# Mutating a minibinder against an Akkermansia TatD-related deoxyribonuclease

The target was a TatD-related deoxyribonuclease from Akkermansia.

Target sequence: MIIDTHCHLASAQFDQSRRETYVQHALREGIDRMITLGARMDDWEANTAWARQFPGAVFCALGIHPDDAHDAPADWADQLFRKAQDVPLAAIGETGLDYFHGAPQGWETEQFHRLQQDLLERHFDLAERLGLNIVLHTRDRKGSASFEDALAIARNYAGRVRPVFHCFIGNTAQAMRIFDELDGMVSFTGVATFKNAPVVAETASWCPENRIMLETDSPYLSPEPLRGRMNEPAHLIHTARFIAAARGMNLEDLAHVTTRNAETFYNLGKV

Starting binder sequence: MEEKIEEFIENVLEGDFSEEKLMEFVEEAGNQMKKFLDELIARLQELAKNAEEDKKENLEEGAGLAREVHSDVMY

Here is the predicted structure of the unmutated complex.
Amino acid sequence: MIIDTHCHLASAQFDQSRRETYVQHALREGIDRMITLGARMDDWEANTAWARQFPGAVFCALGIHPDDAHDAPADWADQLFRKAQDVPLAAIGETGLDYFHGAPQGWETEQFHRLQQDLLERHFDLAERLGLNIVLHTRDRKGSASFEDALAIARNYAGRVRPVFHCFIGNTAQAMRIFDELDGMVSFTGVATFKNAPVVAETASWCPENRIMLETDSPYLSPEPLRGRMNEPAHLIHTARFIAAARGMNLEDLAHVTTRNAETFYNLGKV
Amino acid sequence: MEEKIEEFIENVLEGDFSEEKLMEFVEEAGNQMKKFLDELIARLQELAKNAEEDKKENLEEGAGLAREVHSDVMY
């Protein structure tokens, strides 16, 4: 039994008339739970609807992605707080910092980065208020500025809000800072299987058993041998096999430790 | 951006596309490369559903290429 801790089931790339087919395919491959992430206020209802349709199999987290910081209504946090009273959330997120993409029209780069940082702080405040953990996106073209800034912000909430750095692509030194400074977690996508990402494979093979989780980020990031195909939660089995082999573990042992980590981090056993 | 998406789709329909050519469009899109690739993939997928058999193969290969490039630039 394996948990896909990060996917975007409400994405238009998924055929929304065939939701059950995707869930059944995942179950057949041993992926029995999946967490779908909302990343814009206008996709929150679609993500919560996915979770309601498949109780015990699909869970959701809601937030605002840093790329969309400029589109966040002023009262987004109050609206999310109210939604959390009606819908059990696994976490707050997806949110974070993205210094890879350019600022939207009408924004200067540093101004937009500050907007993202303010938005991230508000997500941390909300997560603390709700007693939830937080799912972070960080991305840089070169260097690690978004990672460093996310760490600095998260440090202010150490002991009160735990983060996962989703789709972690950093090295072991960066991962150790997440663990030591934040009591945080990392999750690995199919990128760990990519021939051009040996650092990610190395970090996944090394990662302490109590810090690792698995995800697809579907519909994106199809693992080897499925590069070029649309990703889906069922394809997590390929990433899991690769990482188990890289760690010298049986698949069942990796599934056990990553499932336990996800259940604890996302509070999945307390429905 | 729509004009560049249409231009690449025309290349795909003609069977005249490659990773090198797609990367030229991605680099030209710059800060909008994620949006460009997301929209390109969606358009190629939709076109492939209804395409004649010869066009369908080109569109599916183009979508696959676009997904691989998306993964390589967005992770």

All structures and binding effects described here were predicted by computation, not measured.

## D72Y

In the binder's fourth helix, D72 formed a hydrogen bond with target N196 and a salt bridge with R227. Its mutation, D72→Y, was predicted to boost binding, and this mutant became the template. Y72 gave up both partners, instead lying against target F100 and hydrogen-bonding to R139 through its backbone. Aromatic packing probably repaid the loss of the polar pairs.

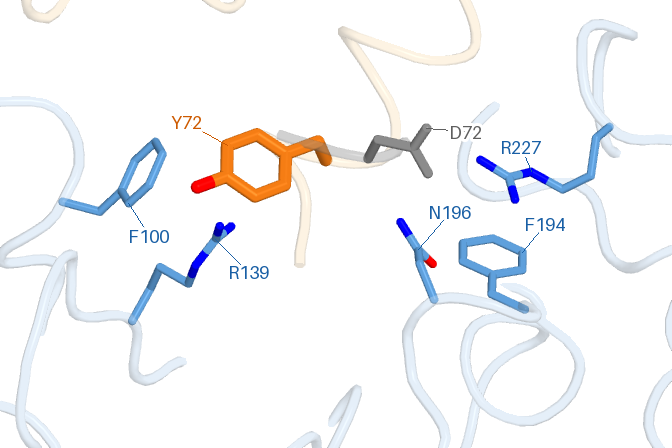
D72→Y near target F100, R139, N196 and R227, with the old side chain gray, the new one orange and target residues blue. These views use one predicted model apiece and draw its polar contacts as dashes; the text follows the consensus of the predictions, so the two can differ.

## R67Y/S71T/V73Y

R67→Y/S71→T/V73→Y altered the same helix. Binder R67 had hydrogen-bonded to target Q13 and lain along G228, R229 and M230; S71 had touched L221; V73 had made backbone bonds to H101 and R139. Computed binding fell sharply. T71 added contact with target F194 and Y73 with F100, but Y67 lost the Q13 bond. That loss may have mattered, though no mutation was isolated.

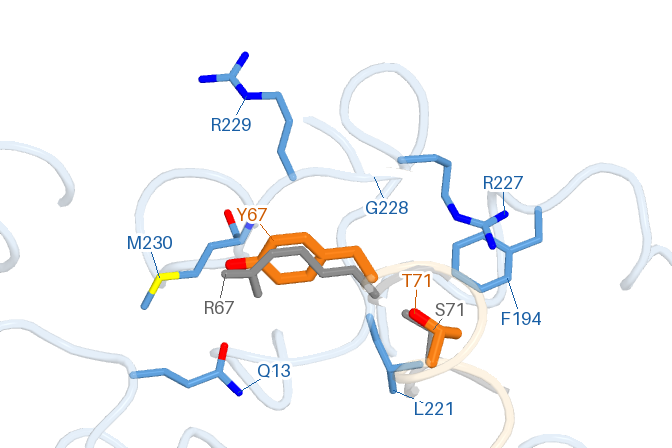
R67→Y and S71→T near target Q13, F194, L221 and G228–M230.

## E68Y

Binder E68 only grazed target R227 and G228. E68→Y was predicted to be very harmful. The ring rested on R227, while binder E27 lost its salt bridge to target R141 and binder N31 its backbone bond to H101. Accommodating a bulky ring may have shifted the whole binder.

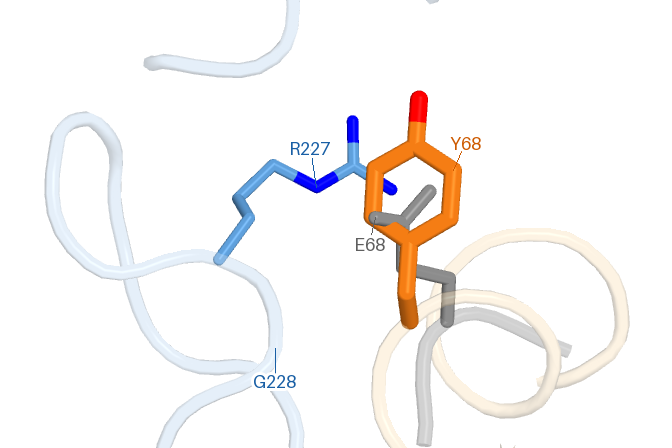
E68→Y beside target R227 and G228.

## E68R/S71N

E68→R/S71→N replaced that glutamate and the serine touching target L221. Predicted binding was greatly reduced. N71 bonded to the L221 backbone, but R68 scarcely reached G228, and the same distant links to R141 and H101 disappeared. A positive charge near target R227 was plausibly unwelcome, although the asparagine could share the blame.

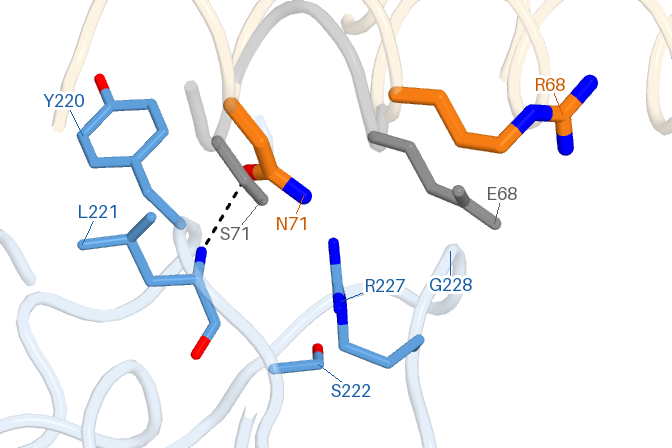
E68→R and S71→N near target Y220, L221, R227 and G228.

## D38E/Y75M

Before D38→E/Y75→M, D38 in the binder's third helix hydrogen-bonded to target Q13, and the terminal Y75 nestled among R139, I169, V191, F194 and L221. The pair was expected to enhance affinity and was carried into the template. E38 had no stable partner. M75 kept all those neighbors except F194 and made a backbone bond to R139. A flexible chain may have fitted this largely hydrophobic pocket better than a ring, but neither mutation was tested alone.

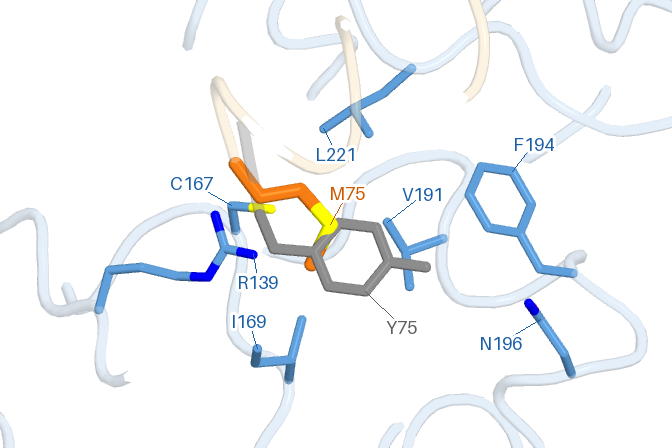
Y75→M among target R139, I169, V191, F194 and L221.

## N31R/S71A

N31→R/S71→A changed a binder loop residue bonded to the backbone of target A103, and the serine now bonded to that of L221. Computed binding went down. R31 reached the backbones of target D67 and G102 and spread over G102–P104, while A71 touched F194. Losing the serine's bond, along with the binder's links to Q13 and R227, may have outweighed these gains.

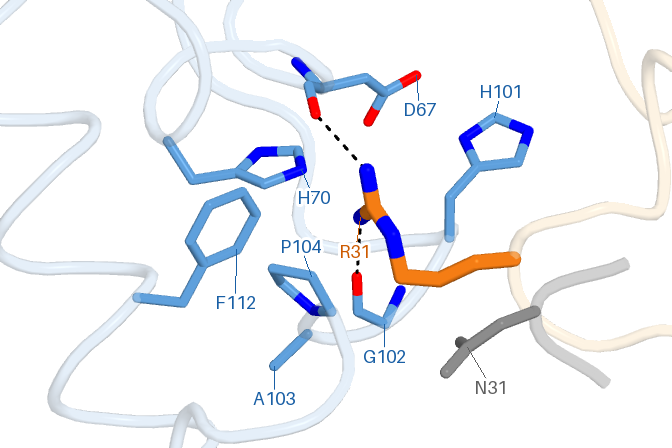
N31→R near target D67 and H101–P104.

## E68L

In the current template, binder E68 leaned on target R227 and formed a salt bridge with it. E68→L left predicted binding essentially unchanged and was not kept. Leucine lay against R227 and G228, suggesting that modest nonpolar contact could stand in for the charge pair.

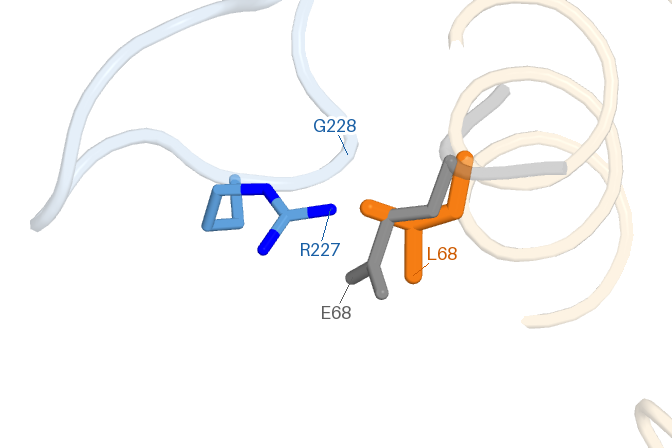
E68→L beside target R227 and G228.

## N31R/V73M

N31→R/V73→M replaced the asparagine bonded to target A103 and the valine that touched H101 and bonded to it through the backbone. This mutant was predicted to diminish binding substantially. R31 repeated its earlier contacts, and M73 kept the backbone bond but moved its side-chain contact to F100. Binder E27 lost its salt bridge to R141, perhaps because the longer side chains displaced the binder.

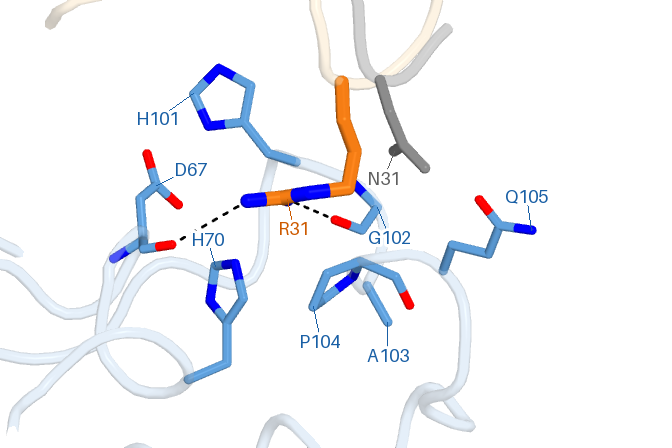
N31→R against target D67 and G102–P104.

## A29M/N31R/V73M

A29→M/N31→R/V73→M repeated those mutations and added one at A29, a second-helix binder residue with no lasting target contact. Predicted binding was again far below the template's. M29 found no partner, and binder K34 lost hold of target D67 and H101. The added methionine evidently could not offset the other two mutations.

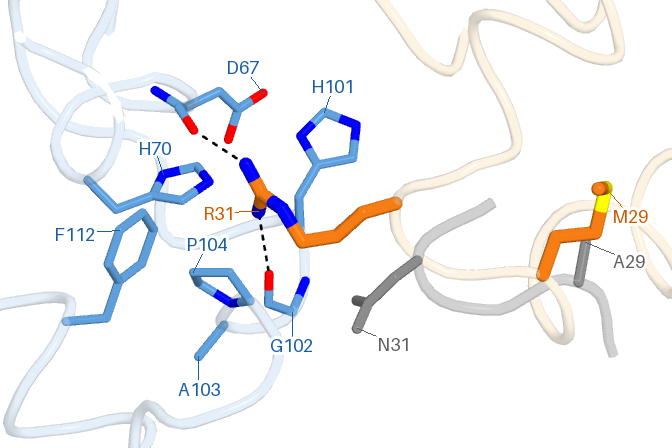
A29→M and N31→R, with target D67 and H101–P104.

## E68D/M75W

E68→D/M75→W changed the binder's salt-bridge partner for target R227 and its pocket-filling methionine. The combination was expected to reduce affinity severely. D68 kept the salt bridge and added a bond to the G228 backbone. W75 reached C167 but lost the backbone bond to R139, so the large indole was the likelier culprit.

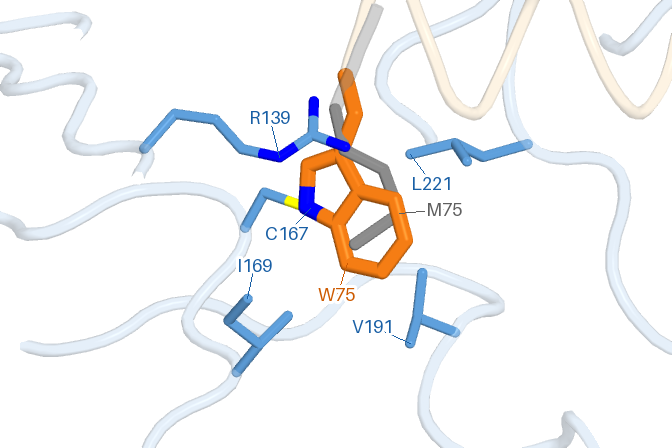
M75→W among target R139, C167, I169, V191 and L221.

## V26A/A29M/G64S

Of the binder residues changed in V26→A/A29→M/G64→S, the first two had no consistent target contact, and G64 merely brushed G228. The set was predicted to be harmless but no real gain, so the template stayed. S64 settled against G228, and binder V73 gained a backbone bond to R139. These small additions apparently counted for little.

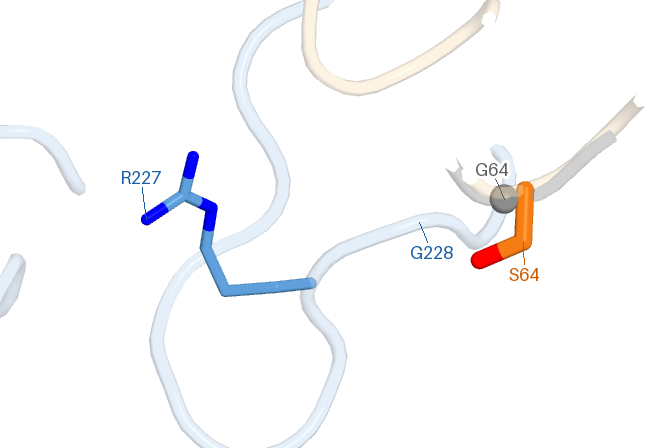
G64→S near target R227 and G228.

## R67E

R67→E reversed the charge of the binder residue that bonded to target Q13 and stretched along G228–M230. Computed binding dropped steeply. The shorter glutamate retained only a glancing contact with G228. This single mutation suggested that arginine's reach and hydrogen-bonding tip anchored the helix.

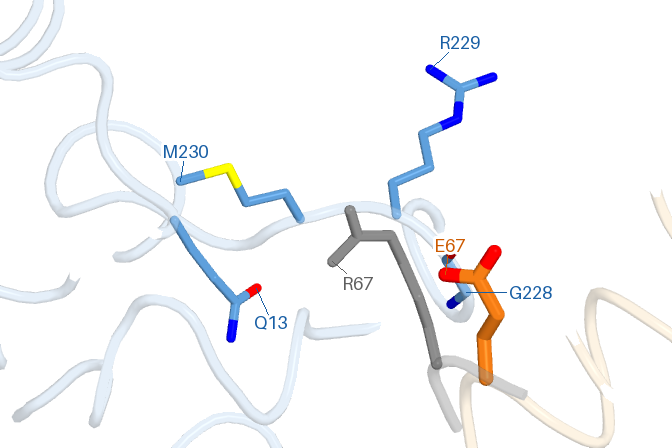
R67→E near target Q13 and G228–M230.

## K34R/M75W

Binder K34 paired with target D67 and touched H101, while M75 occupied the pocket by R139. K34→R/M75→W was predicted to be strongly harmful. R34 preserved the salt bridge but left H101, and W75 exchanged its backbone bond to R139 for one to H137. Both tryptophan mutants thus lost the R139 bond, hinting that the ring seated the terminus poorly.

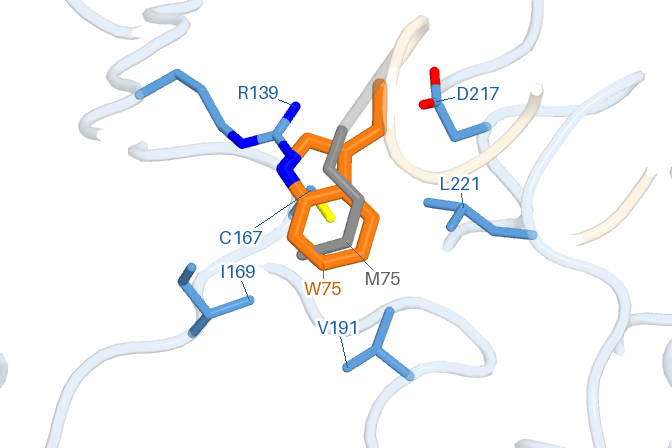
M75→W among target R139, I169, V191, D217 and L221.

## M33N/E68Y/S71L

M33→N/E68→Y/S71→L replaced binder residues that met target H101, R227 and L221, respectively. Predicted binding was drastically reduced. The mutant could not be placed reliably on the target, so its contacts offered no explanation. Tyrosine at 68 had already been unfavorable alone and may have contributed.

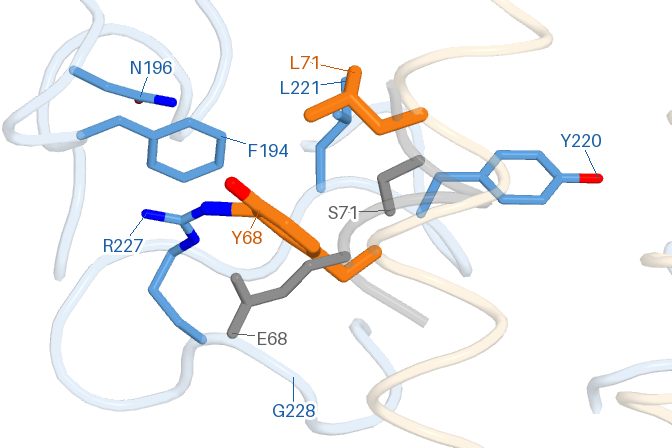
E68→Y and S71→L, with target F194, L221, R227 and G228.

## G64L/R67E/S71L

G64→L/R67→E/S71→L altered the binder helix where it skimmed target G228, held Q13 and G228–M230, and bonded to L221. Affinity was expected to fall markedly. Again, no trustworthy bound arrangement emerged. R67→E could have accounted for much of the loss, leaving the leucines' roles uncertain.

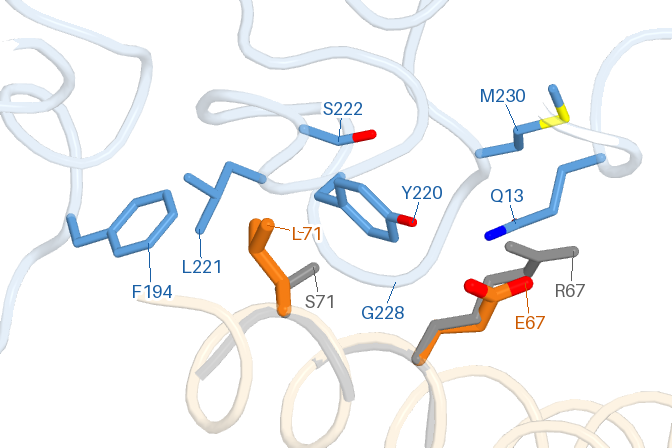
R67→E and S71→L laid onto the template's pose, near target Q13, L221, G228 and M230.

## M33Y/K34R/R67Y

M33→Y/K34→R/R67→Y changed the two binder residues beside target H101, including the lysine paired with target D67, and the arginine bonded to Q13. Together they were predicted to diminish binding. Y33 hydrogen-bonded to target D67 and H101, and Y67 bonded extensively to the loop spanning P219–N231, though not to Q13. R34 paired with target D68 but approached the like-charged R40. That repulsion and the missing Q13 bond may have outweighed the many new contacts.

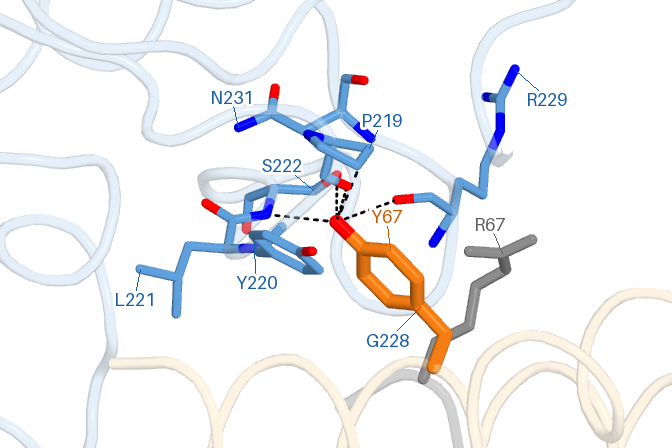
R67→Y amid target P219–S222, G228, R229 and N231.

## E14T/E68L/H70L

Before E14→T/E68→L/H70→L, E14 in the binder's first helix had no regular target contact, E68 paired with target R227, and binder H70 rested on Y220. Predicted binding was improved, and the mutant became the template. T14 remained unengaged, L68 lay against R227 and G228, and L70 stayed on Y220. Binder N31 regained its backbone bond to H101, while K34 left target D67 and H101. Since E68→L alone had been neutral, leucine's nonpolar fit against Y220 was a plausible source of the gain, but it was not isolated.

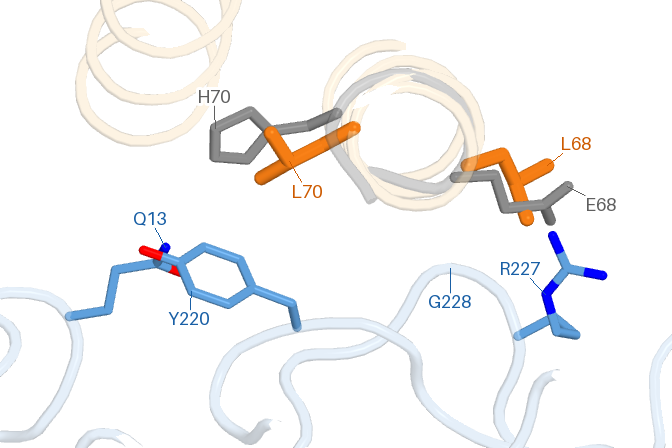
E68→L and H70→L near target Y220, R227 and G228.

## The final design

This last template was the best overall, carrying E14→T/D38→E/E68→L/H70→L/D72→Y/Y75→M. Its predicted binding was far better than that of the starting binder, and its interface was modelled with confidence.

Final binder sequence: MEEKIEEFIENVLTGDFSEEKLMEFVEEAGNQMKKFLEELIARLQELAKNAEEDKKENLEEGAGLARLVLSYVMM

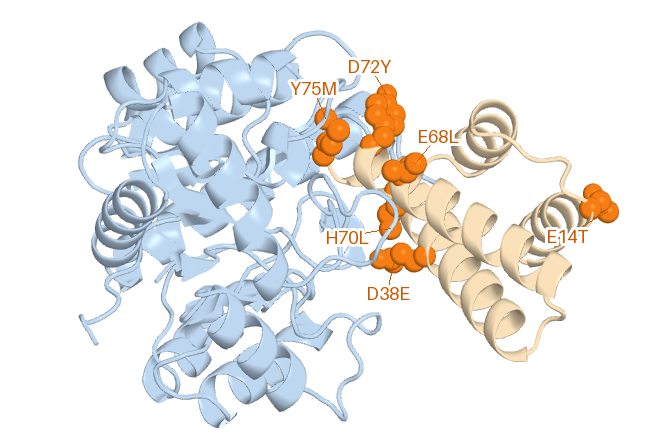
The final complex, with the target pale blue, the binder pale orange and the mutated side chains as orange spheres.

## What this target wants from a binder

The predictions favored an interface carried by the binder's fourth helix and terminus. The clearest preferences were arginine at 67, reaching target Q13 and G228–M230, and tyrosine at 72, against F100. Methionine at 75 suited the pocket by target I169 and V191, and the backbones of binder residues 72, 73 and 75 bonded to R139. Leucine at 70 against target Y220 was favored in combination, while 68 accepted leucine or glutamate.

The best design also kept a small polar serine at 71 and valine at 73. Binder N31 and M33 lay along the target's F100–P104 loop, with E27 pairing with R141 and E38 bonding to Y220.

The predictions argued most directly against glutamate at binder position 67 and tyrosine at 68. Arginine at 31, tryptophan at 75, tyrosine at 67, leucine at 71 and larger residues at 73 also fared poorly, though only alongside other mutations. Extra contacts often failed to improve computed binding when existing ones were lost.